# Editing a nanobody against a D-alanyl carrier protein

The starting design is a 121-residue nanobody, modelled against a mostly helical surface of a D-alanyl carrier protein from Bacillaceae. All structures and outcomes here are computed, and none has been confirmed by experiment.

Target sequence: MEKQDIINLLAEICQDDVVKEDPNIDLFETGLLDSFGTINFLVEVDERFGINIPITEFNREEWNTPNNIAEKLAEHQ

Starting nanobody: QVQLQESGGGLVQPGGSLRLSCAASGRIPSNRFMSWFRQAPGKEREFVAVAIRIFGIRFYADSVQGRFTVSRDDAKNTVYLQMNSLKPEDTAVYYCAINRYVGRLSSAEYWGQGTQVTVSA

Structure prediction before any mutation:
């Protein structure tokens, strides 16, 4: 799993390539990611990379940008 | 190839109940979701409910929260929608769909034919 794979998936889920252009954008404050988007993302992360993140671990303060999300997922490898 | 068949619709009085079923033929990948949508006359098709197995959670449209319950029987490849306290505004054709992404109408890959629910005095 590479960081770019996570950013590409987030851009797909958020339906906006700004995620690729600014990987420090706050996904929740901008409305790019909501509850459905979070679920869709975590399901795809499990399917594509075999990483299972409990939904209760995913929070808006720590998992708020593409870069932070990629770092958190790397910690679970 | 997946085919979807809804059943259980009908005519009911306000305050009544109906239970819809959607049976799927074929295998559904783990990153796909069986969801309920509905379309009232003259309106756009809208999300109603989904049960997400991997997390054991259920989502509902605000308009049906507390009145509708979605459930699954994985052995029968079937999802159910229990509709209680029905209102005239619940009148619609109810569709089962298989979506790539939860909550995204445009991600629906397969649709059933629909089952009519009519709530009228």
């Amino acid at each position: 799993m590479e960081k770019q794979d996570i950013i590409n998936l987030l851009a797909e889920i958020c339906q906006d390539d700004v995620v690729k252009e600014d990987p420090n954008i706050d996904l929740f404050e901008t409305g790019l990611l909501d509850s459905f988007g979070t679920i869709n993302f975590l399901v795809e992360v499990d399917e594509r990379f075999g990483i299972n993140i409990p939904i209760t671990e995913f929070n808006r303060e720590e998992w708020n940008t593409p870069n932070n999300i990629a770092e958190k997922l790397a910690e679970h490898q | 190839q997946v085919q979807l068949q809804e059943s259980g619709g009908g005519l009911v009085q306000p305050g009544g109940s109906l239970r819809l079923s959607c049976a799927a033929s074929g295998r559904i990948p783990s990153n796909r979701f069986m969801s309920w949508f509905r379309q009232a006359p003259g309106k756009e098709r809208e999300f109603v409910a989904v049960a997400i197995r991997i997390f054991g959670i259920r989502f509902y449209a605000d308009s049906v929260q507390g009145r509708f319950t979605v459930s699954r029987d994985d052995a029968k490849n079937t999802v159910y929608l229990q509709m209680n306290s029905l209102k005239p505004e619940d009148t619609a054709v109810y569709y089962c769909a298989i979506n790539r992404y939860v909550g995204r109408l445009s991600s629906a890959e397969y649709w059933g034919q629909g089952t009519q629910v009519t709530v009228s005095a």

Residues are numbered sequentially along each chain, without an antibody numbering scheme.

The binder's CDR2 loop and framework residue Phe47 lie over a hydrophobic patch formed by the target's Phe36, Ile39, Leu42 and Val43. CDR1 reaches the target's Val43, Glu44 and Glu47. CDR3 runs from the target's Phe36, Asn40 and Glu44 across to Glu12, Ile13 and Gln15.

## 1. Binder positions 59 and 103

Which direction does predicted binding move with p.Phe59Leu + p.Gly103Met?

Prediction: Downward.

In CDR2, Phe59 touches the target's Phe36 and Ile39, whereas leucine reaches only Phe36. Met103 in CDR3 rests against Phe36, which glycine only grazed, but the binder's Phe47 loses that same partner. The patch may prefer its original aromatic cover, though either edit could be responsible. Both are dropped.

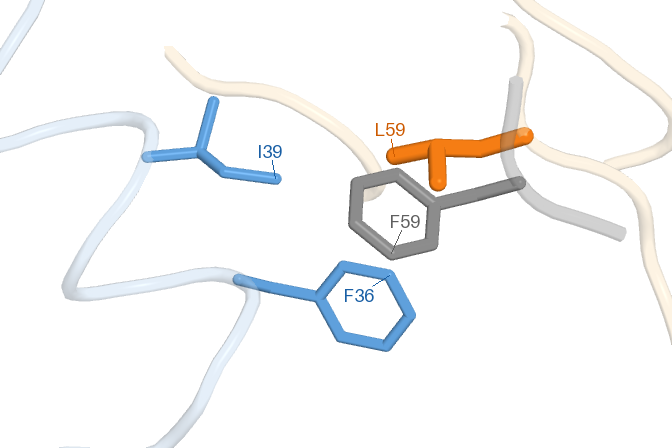
The p.Phe59Leu edit beside target Phe36 and Ile39, with the old side chain in gray, the new one in orange and target residues in blue. Only one of the repeated predictions is pictured each time, with dashes for its possible hydrogen bonds; the text follows the consensus of the predictions, so the two can differ.

## 2. Binder positions 31, 57 and 104

Hypothetically, would p.Asn31Gln + p.Ile57His + p.Arg104Thr make the nanobody a worse or a better binder?

Prediction: Much worse.

The original residues span all three loops: Asn31 hydrogen-bonds to the target's Glu44, Ile57 touches its Ile39, and Arg104 hydrogen-bonds to its Ile13 backbone. The variant cannot be placed reliably on the target, so its contacts offer no explanation. The starting design stays.

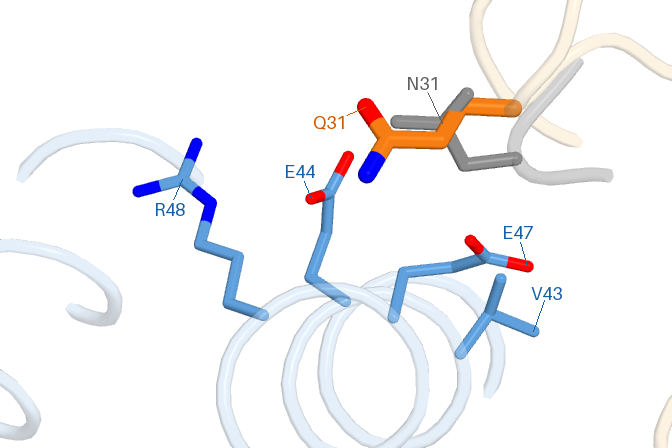
The p.Asn31Gln edit with target Val43, Glu44, Glu47 and Arg48.

## 3. Binder position 101

True or false: the p.Tyr101Gly variant would outperform the best design so far in modelled binding.

Prediction: False, it would fall far short.

Tyr101 in CDR3 lies against the target's Glu12, Ile13, Asn40 and Glu44 and hydrogen-bonds to Glu12. Glycine merely brushes Asn40, and the binder's neighboring Arg100 loses its salt bridge to target Glu44. The tyrosine appears to be an anchor, filling space with its ring while offering a polar tip. It stays.

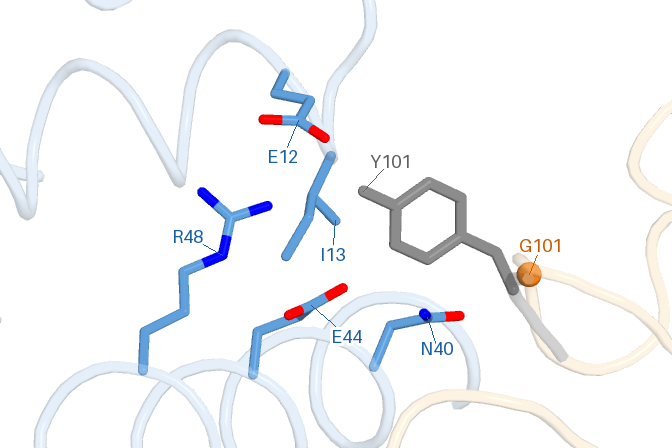
The p.Tyr101Gly edit with target Glu12, Ile13, Asn40, Glu44 and Arg48.

## 4. Binder positions 31, 55 and 101

Might the p.Asn31His + p.Phe55Tyr + p.Tyr101Glu variant be expected to bind more poorly?

Prediction: Yes, much poorer binding is expected.

No trustworthy arrangement of the complex emerges. Glu101 is a plausible suspect, since it replaces the anchoring ring with a negative charge near the target's Glu12 and Glu44. Still, the edits at 31 and 55 cannot be judged separately, and none of the three is kept.

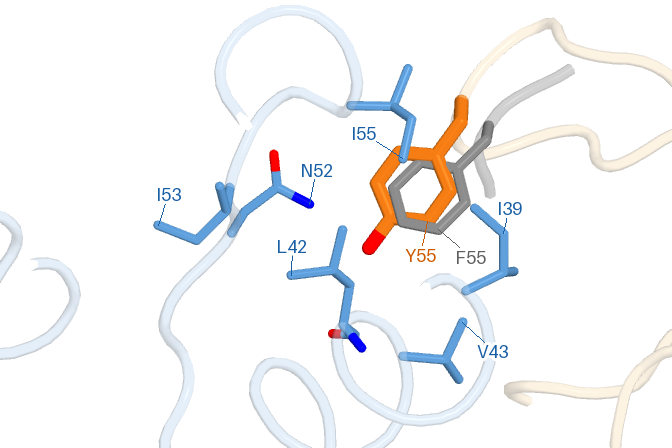
The p.Phe55Tyr edit with target Ile39, Leu42, Val43, Ile53 and Ile55.

## 5. Binder position 52

Where does p.Ile52Thr take predicted binding?

Prediction: Nowhere; it stays about flat.

Ile52 in CDR2 sits against the target's Ile39, which the smaller, more polar threonine hardly reaches. Meanwhile the binder's Phe33 picks up Ile39, and its Phe55 meets the target's Ile55, perhaps making up the difference. The edit is not adopted.

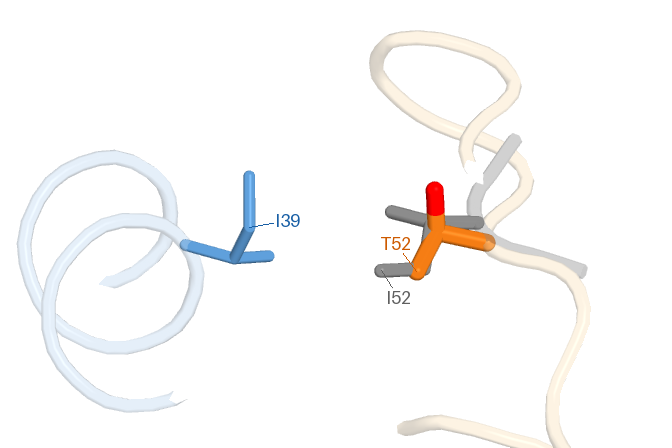
The p.Ile52Thr edit beside target Ile39.

## 6. Binder positions 30 and 57

Would p.Ser30Asn + p.Ile57Phe hypothetically make binding worse or better?

Prediction: Neither, to any clear degree.

Position 30 in CDR1 trades a hydrogen bond with the target's Glu47 for a glancing touch on Val43. Phe57 keeps isoleucine's contact with target Ile39 and extends to target Ile55. A loss and a gain may cancel, or both may matter little. The starting design remains the best so far.

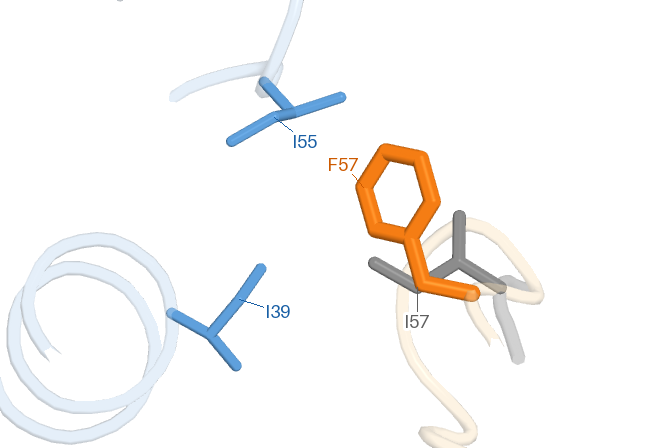
The p.Ile57Phe edit with target Ile39 and Ile55.

## 7. Binder positions 54, 55 and 102

True or false: p.Ile54Leu + p.Phe55Tyr + p.Val102Ile would beat the best design so far in modelled binding.

Prediction: True, it would come out ahead.

In CDR2, Leu54 adds the target's Val43 to an existing contact with Asp46. Tyr55 keeps target Leu42, exchanges Ile39 and Val43 for target Ile55, and hydrogen-bonds to the backbone of target Ile53, something phenylalanine's side chain cannot do.

In CDR3, Ile102 retains valine's contact with target Phe36 and its backbone hydrogen bond to Asn40, and now also presses against Ile39 and Asn40. The binder's Ile57 lets go of Ile39. These conservative edits seem to refine the fit, though none can take individual credit. All three carry forward.

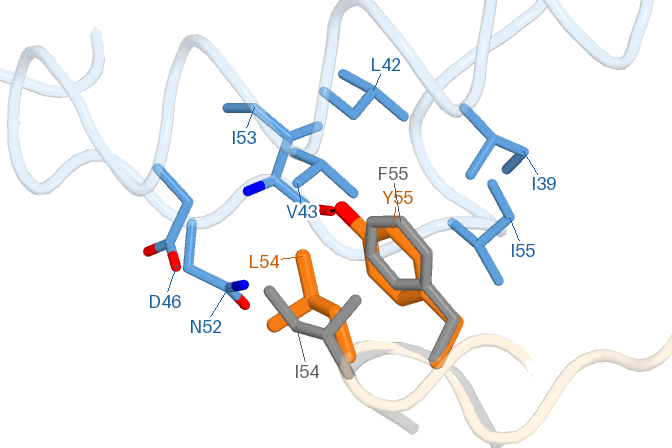
The p.Phe55Tyr + p.Ile54Leu edits with target Leu42, Val43, Asp46, Ile53 and Ile55.

## 8. Binder position 33

Should we expect the p.Phe33Trp variant to bind more poorly?

Prediction: Yes, poorer binding is expected.

Tryptophan touches the target's Val43 just as Phe33 does, so the larger CDR1 ring finds no new partner. The binder also loses Asn31's hydrogen bond to target Glu44 and Ile102's contact with target Ile39, suggesting that the extra bulk disturbs the fit. Phe33 stays.

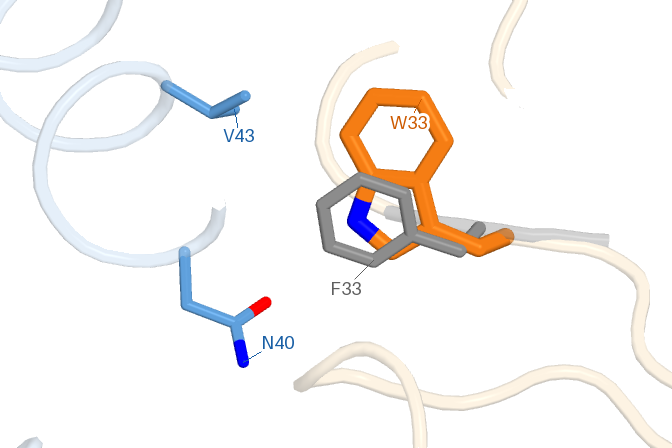
The p.Phe33Trp edit with target Asn40 and Val43.

## 9. Binder position 55

Which way does predicted binding move with p.Tyr55Thr?

Prediction: Downward.

Tyr55 reaches the target's Leu42, Ile55 and Ile53 backbone, while threonine holds no lasting contact. The binder's Leu54 also comes away from target Val43 and Asp46, and small gains elsewhere do not compensate. Threonine has a hydroxyl too, but presumably lacks the reach and packing surface of the ring. Tyr55 stays.

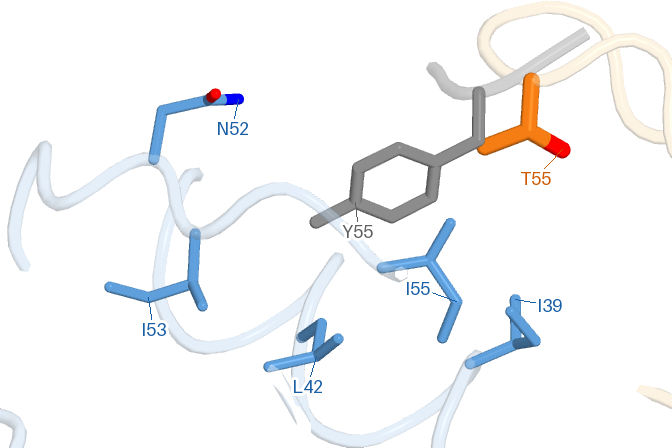
The p.Tyr55Thr edit with target Ile39, Leu42, Ile53 and Ile55.

## 10. Binder positions 31 and 105

Hypothetically, would p.Asn31Tyr + p.Leu105Ala weaken binding or strengthen it?

Prediction: Strengthen it.

Tyr31 gives up asparagine's hydrogen bond to the target's Glu44 and lies across Val43, Asp46 and Glu47. The binder's Arg32 gains a salt bridge to Glu47, while its Ser30 loses a hydrogen bond there and its Leu54 loses Val43 and Asp46.

Neither leucine nor alanine at 105 in CDR3 touches the target consistently. That makes the broad tyrosine ring the more visible explanation, but an indirect effect from Ala105 remains possible. Both edits carry forward.

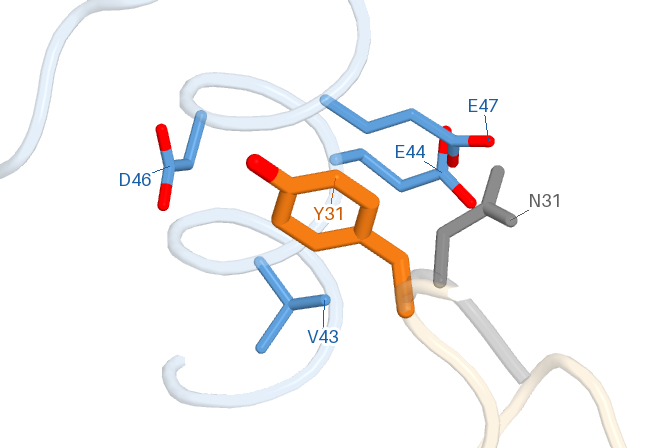
The p.Asn31Tyr edit with target Val43, Glu44, Asp46 and Glu47.

## 11. Binder position 32

True or false: the p.Arg32Tyr variant would outdo the best design so far in modelled binding.

Prediction: False, the two would roughly tie.

Arg32's salt bridge to the target's Glu47 disappears, and Tyr32 finds no stable partner. The binder's Tyr31 shifts toward target Glu44, and its Leu54 regains target Val43. The bridge therefore looks dispensable, or at least easily offset. The edit is not adopted.

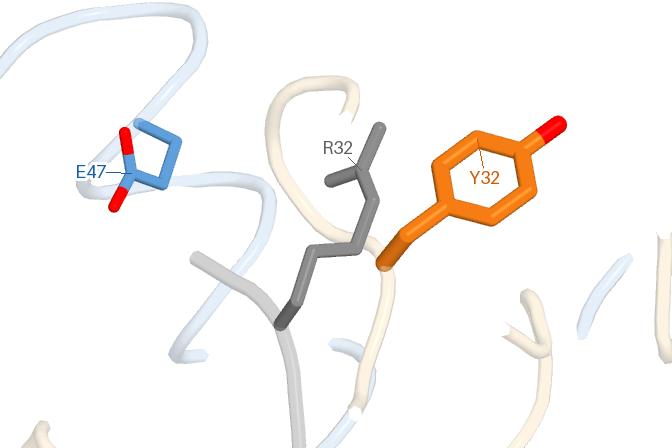
The p.Arg32Tyr edit beside target Glu47.

## 12. Binder position 100

Might p.Arg100Glu be expected to weaken binding?

Prediction: Yes, and by a large margin.

Arg100 in CDR3 forms a salt bridge with the target's Glu44, despite sitting near the positive Arg48. Glutamate removes that bridge and puts a negative charge beside the target's Glu12 and Glu44. Several CDR1 contacts also vanish. Attraction has probably turned into repulsion, and Arg100 stays.

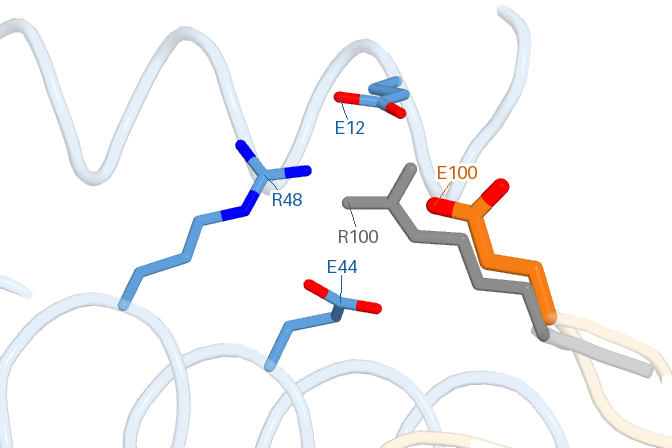
The p.Arg100Glu edit with target Glu12, Glu44 and Arg48.

## 13. Binder positions 55, 103 and 104

In which direction do p.Tyr55Asp + p.Gly103Asp + p.Arg104Lys move predicted binding?

Prediction: Sharply downward.

Asp55 keeps none of tyrosine's contacts. Asp103 puts a charge against the target's hydrophobic Phe36. Lys104 only skims target Gln15, losing arginine's hydrogen bonds to that residue and to the Ile13 backbone. Each change could hurt, as could adding negative charge against an acidic target. All are dropped.

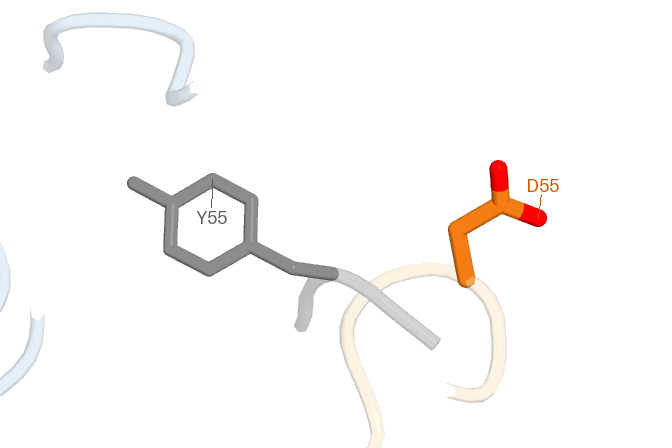
The p.Tyr55Asp edit, with the old binder laid onto the new pose and no target residue close enough to draw.

## 14. Binder positions 30, 32 and 55

Would p.Ser30Lys + p.Arg32Met + p.Tyr55Leu hypothetically leave binding worse or better?

Prediction: Worse.

None of the new residues keeps a consistent hold on the target. Ser30 was only grazing target Glu47, and Arg32 was replaceable in trial 11, so suspicion falls on losing Tyr55's packing and hydrogen bond. Hydrophobicity alone may not be enough there. The best design so far is unchanged.

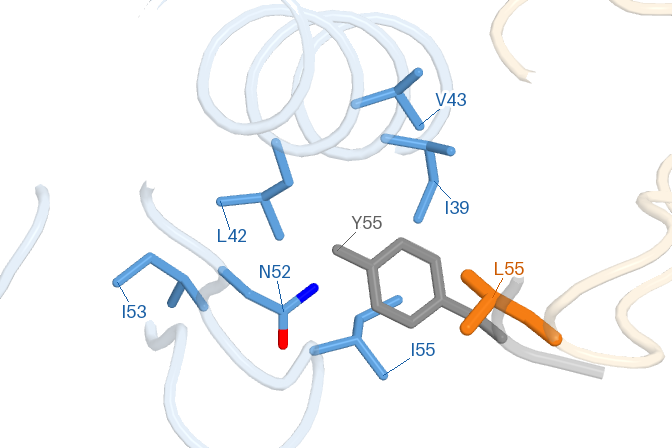
The p.Tyr55Leu edit with target Ile39, Leu42, Val43, Ile53 and Ile55.

## 15. Binder position 52

True or false: p.Ile52Thr would improve on the best design so far in modelled binding.

Prediction: True, it would outperform it.

As in trial 5, threonine has only a faint contact with the target's Ile39, which isoleucine packed against. This time the binder's Ile57 regains Ile39 and its Leu54 regains target Val43, while its Tyr31 loses Val43 and Asp46 and its Arg32 loses the salt bridge.

A smaller residue may let the edited CDR2 settle, though this mixed exchange does not clearly explain the gain. An edit that was neutral in one sequence can evidently help in another. Thr52 carries forward.

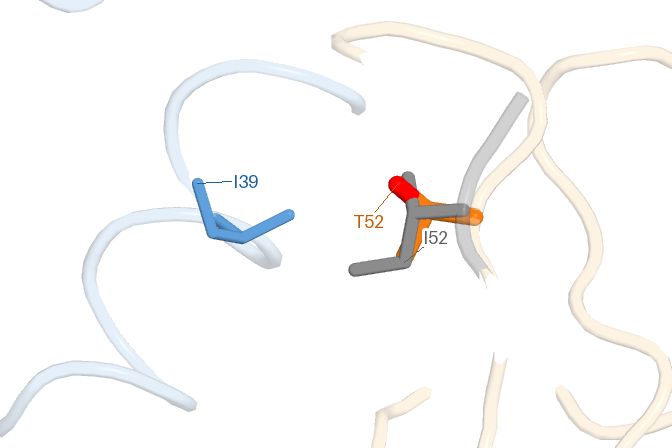
The p.Ile52Thr edit next to target Ile39.

## 16. Binder positions 31, 55 and 59

Is poorer binding to be expected from p.Tyr31Phe + p.Tyr55Ser + p.Phe59Ile?

Prediction: Yes, far poorer.

Phe31 keeps tyrosine's contact with the target's Glu47 and adds Val43. Ser55, however, loses its grip on the target, and Ile59 keeps target Phe36 and Ile39 but misses Ser35. The binder's Tyr101 and Ile102 also shed some packing. Removing two aromatic rings from CDR2 is a likely cause, and the edits are dropped.

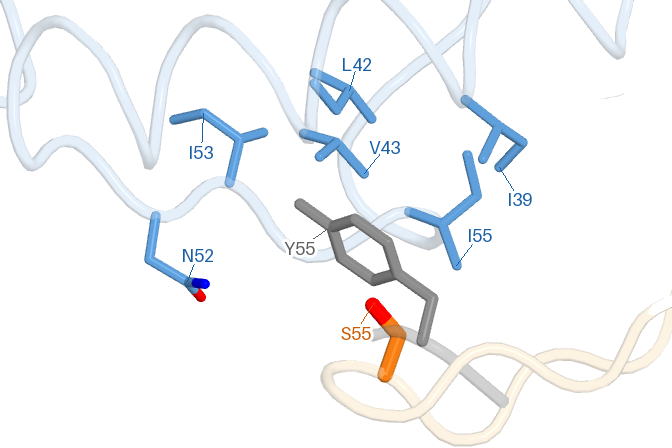
The p.Tyr55Ser edit with target Ile39, Leu42, Val43, Ile53 and Ile55.

## 17. Binder positions 55, 57 and 103

Which direction does predicted binding take with p.Tyr55Ser + p.Ile57Val + p.Gly103Ile?

Prediction: Steeply downward.

Ser55 again fails to replace tyrosine's contacts, while Val57 still touches the target's Ile39. Ile103 meets target Phe36 and the binder's Phe47 loses it, echoing trial 1. The binder's Tyr101 also loses its hydrogen bond to target Glu12. Crowding at 103 may compound the loss at 55. None of these edits is kept.

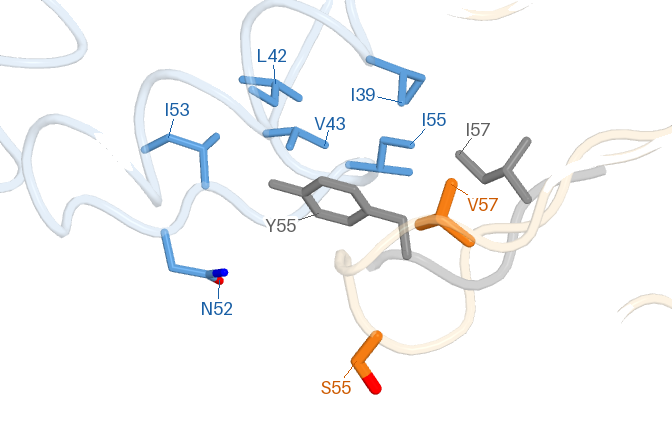
The p.Tyr55Ser + p.Ile57Val edits with target Ile39, Leu42, Val43, Ile53 and Ile55.

## The resulting design

The overall best comes from trial 15 and carries p.Asn31Tyr + p.Ile52Thr + p.Ile54Leu + p.Phe55Tyr + p.Val102Ile + p.Leu105Ala. Its interface is modelled with confidence, and it is predicted to bind far better than the starting nanobody.

Final sequence: QVQLQESGGGLVQPGGSLRLSCAASGRIPSYRFMSWFRQAPGKEREFVAVATRLYGIRFYADSVQGRFTVSRDDAKNTVYLQMNSLKPEDTAVYYCAINRYIGRASSAEYWGQGTQVTVSA

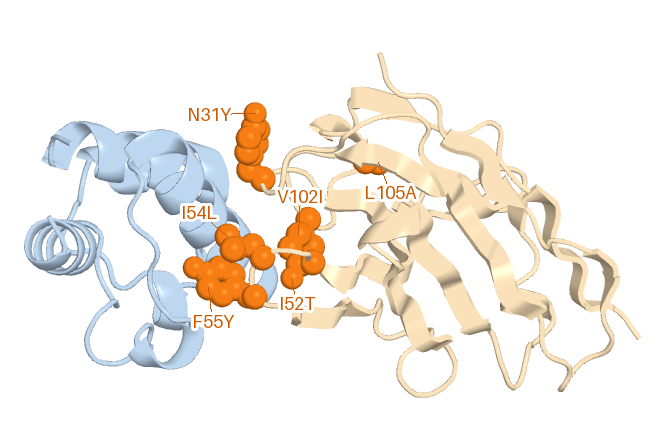
The whole final complex, with the target in pale blue, the binder in pale orange and side chains that differ from the start as orange spheres.

## What this target wants from a binder

On the target's hydrophobic patch, the predictions favor well-fitted aromatic and aliphatic side chains. The binder's Phe47, Phe59 and Ile102 cover target Phe36, its Ile57 helps cover Ile39, and its Phe33 and Leu54 meet Val43. Binder position 55 appears to need a ring, with tyrosine also able to reach the target's Ile53 backbone. Tyr31 and the small Thr52 suit the final sequence, although Thr52's benefit depends on context.

On the acidic side, the predictions favor the binder's Arg100, which ends up bridging target Glu12 and Glu44, and the anchoring Tyr101. Its Arg104 supplies hydrogen bonds to target Ile13 and Gln15, though it is never tested alone.

The clearest things to avoid are a negative charge at binder position 100, loss of the ring at 101 or 55, and tryptophan at 33. Every variant that replaces Gly103 or Phe59 is also predicted to bind worse, but each carries other edits, so that warning is more tentative.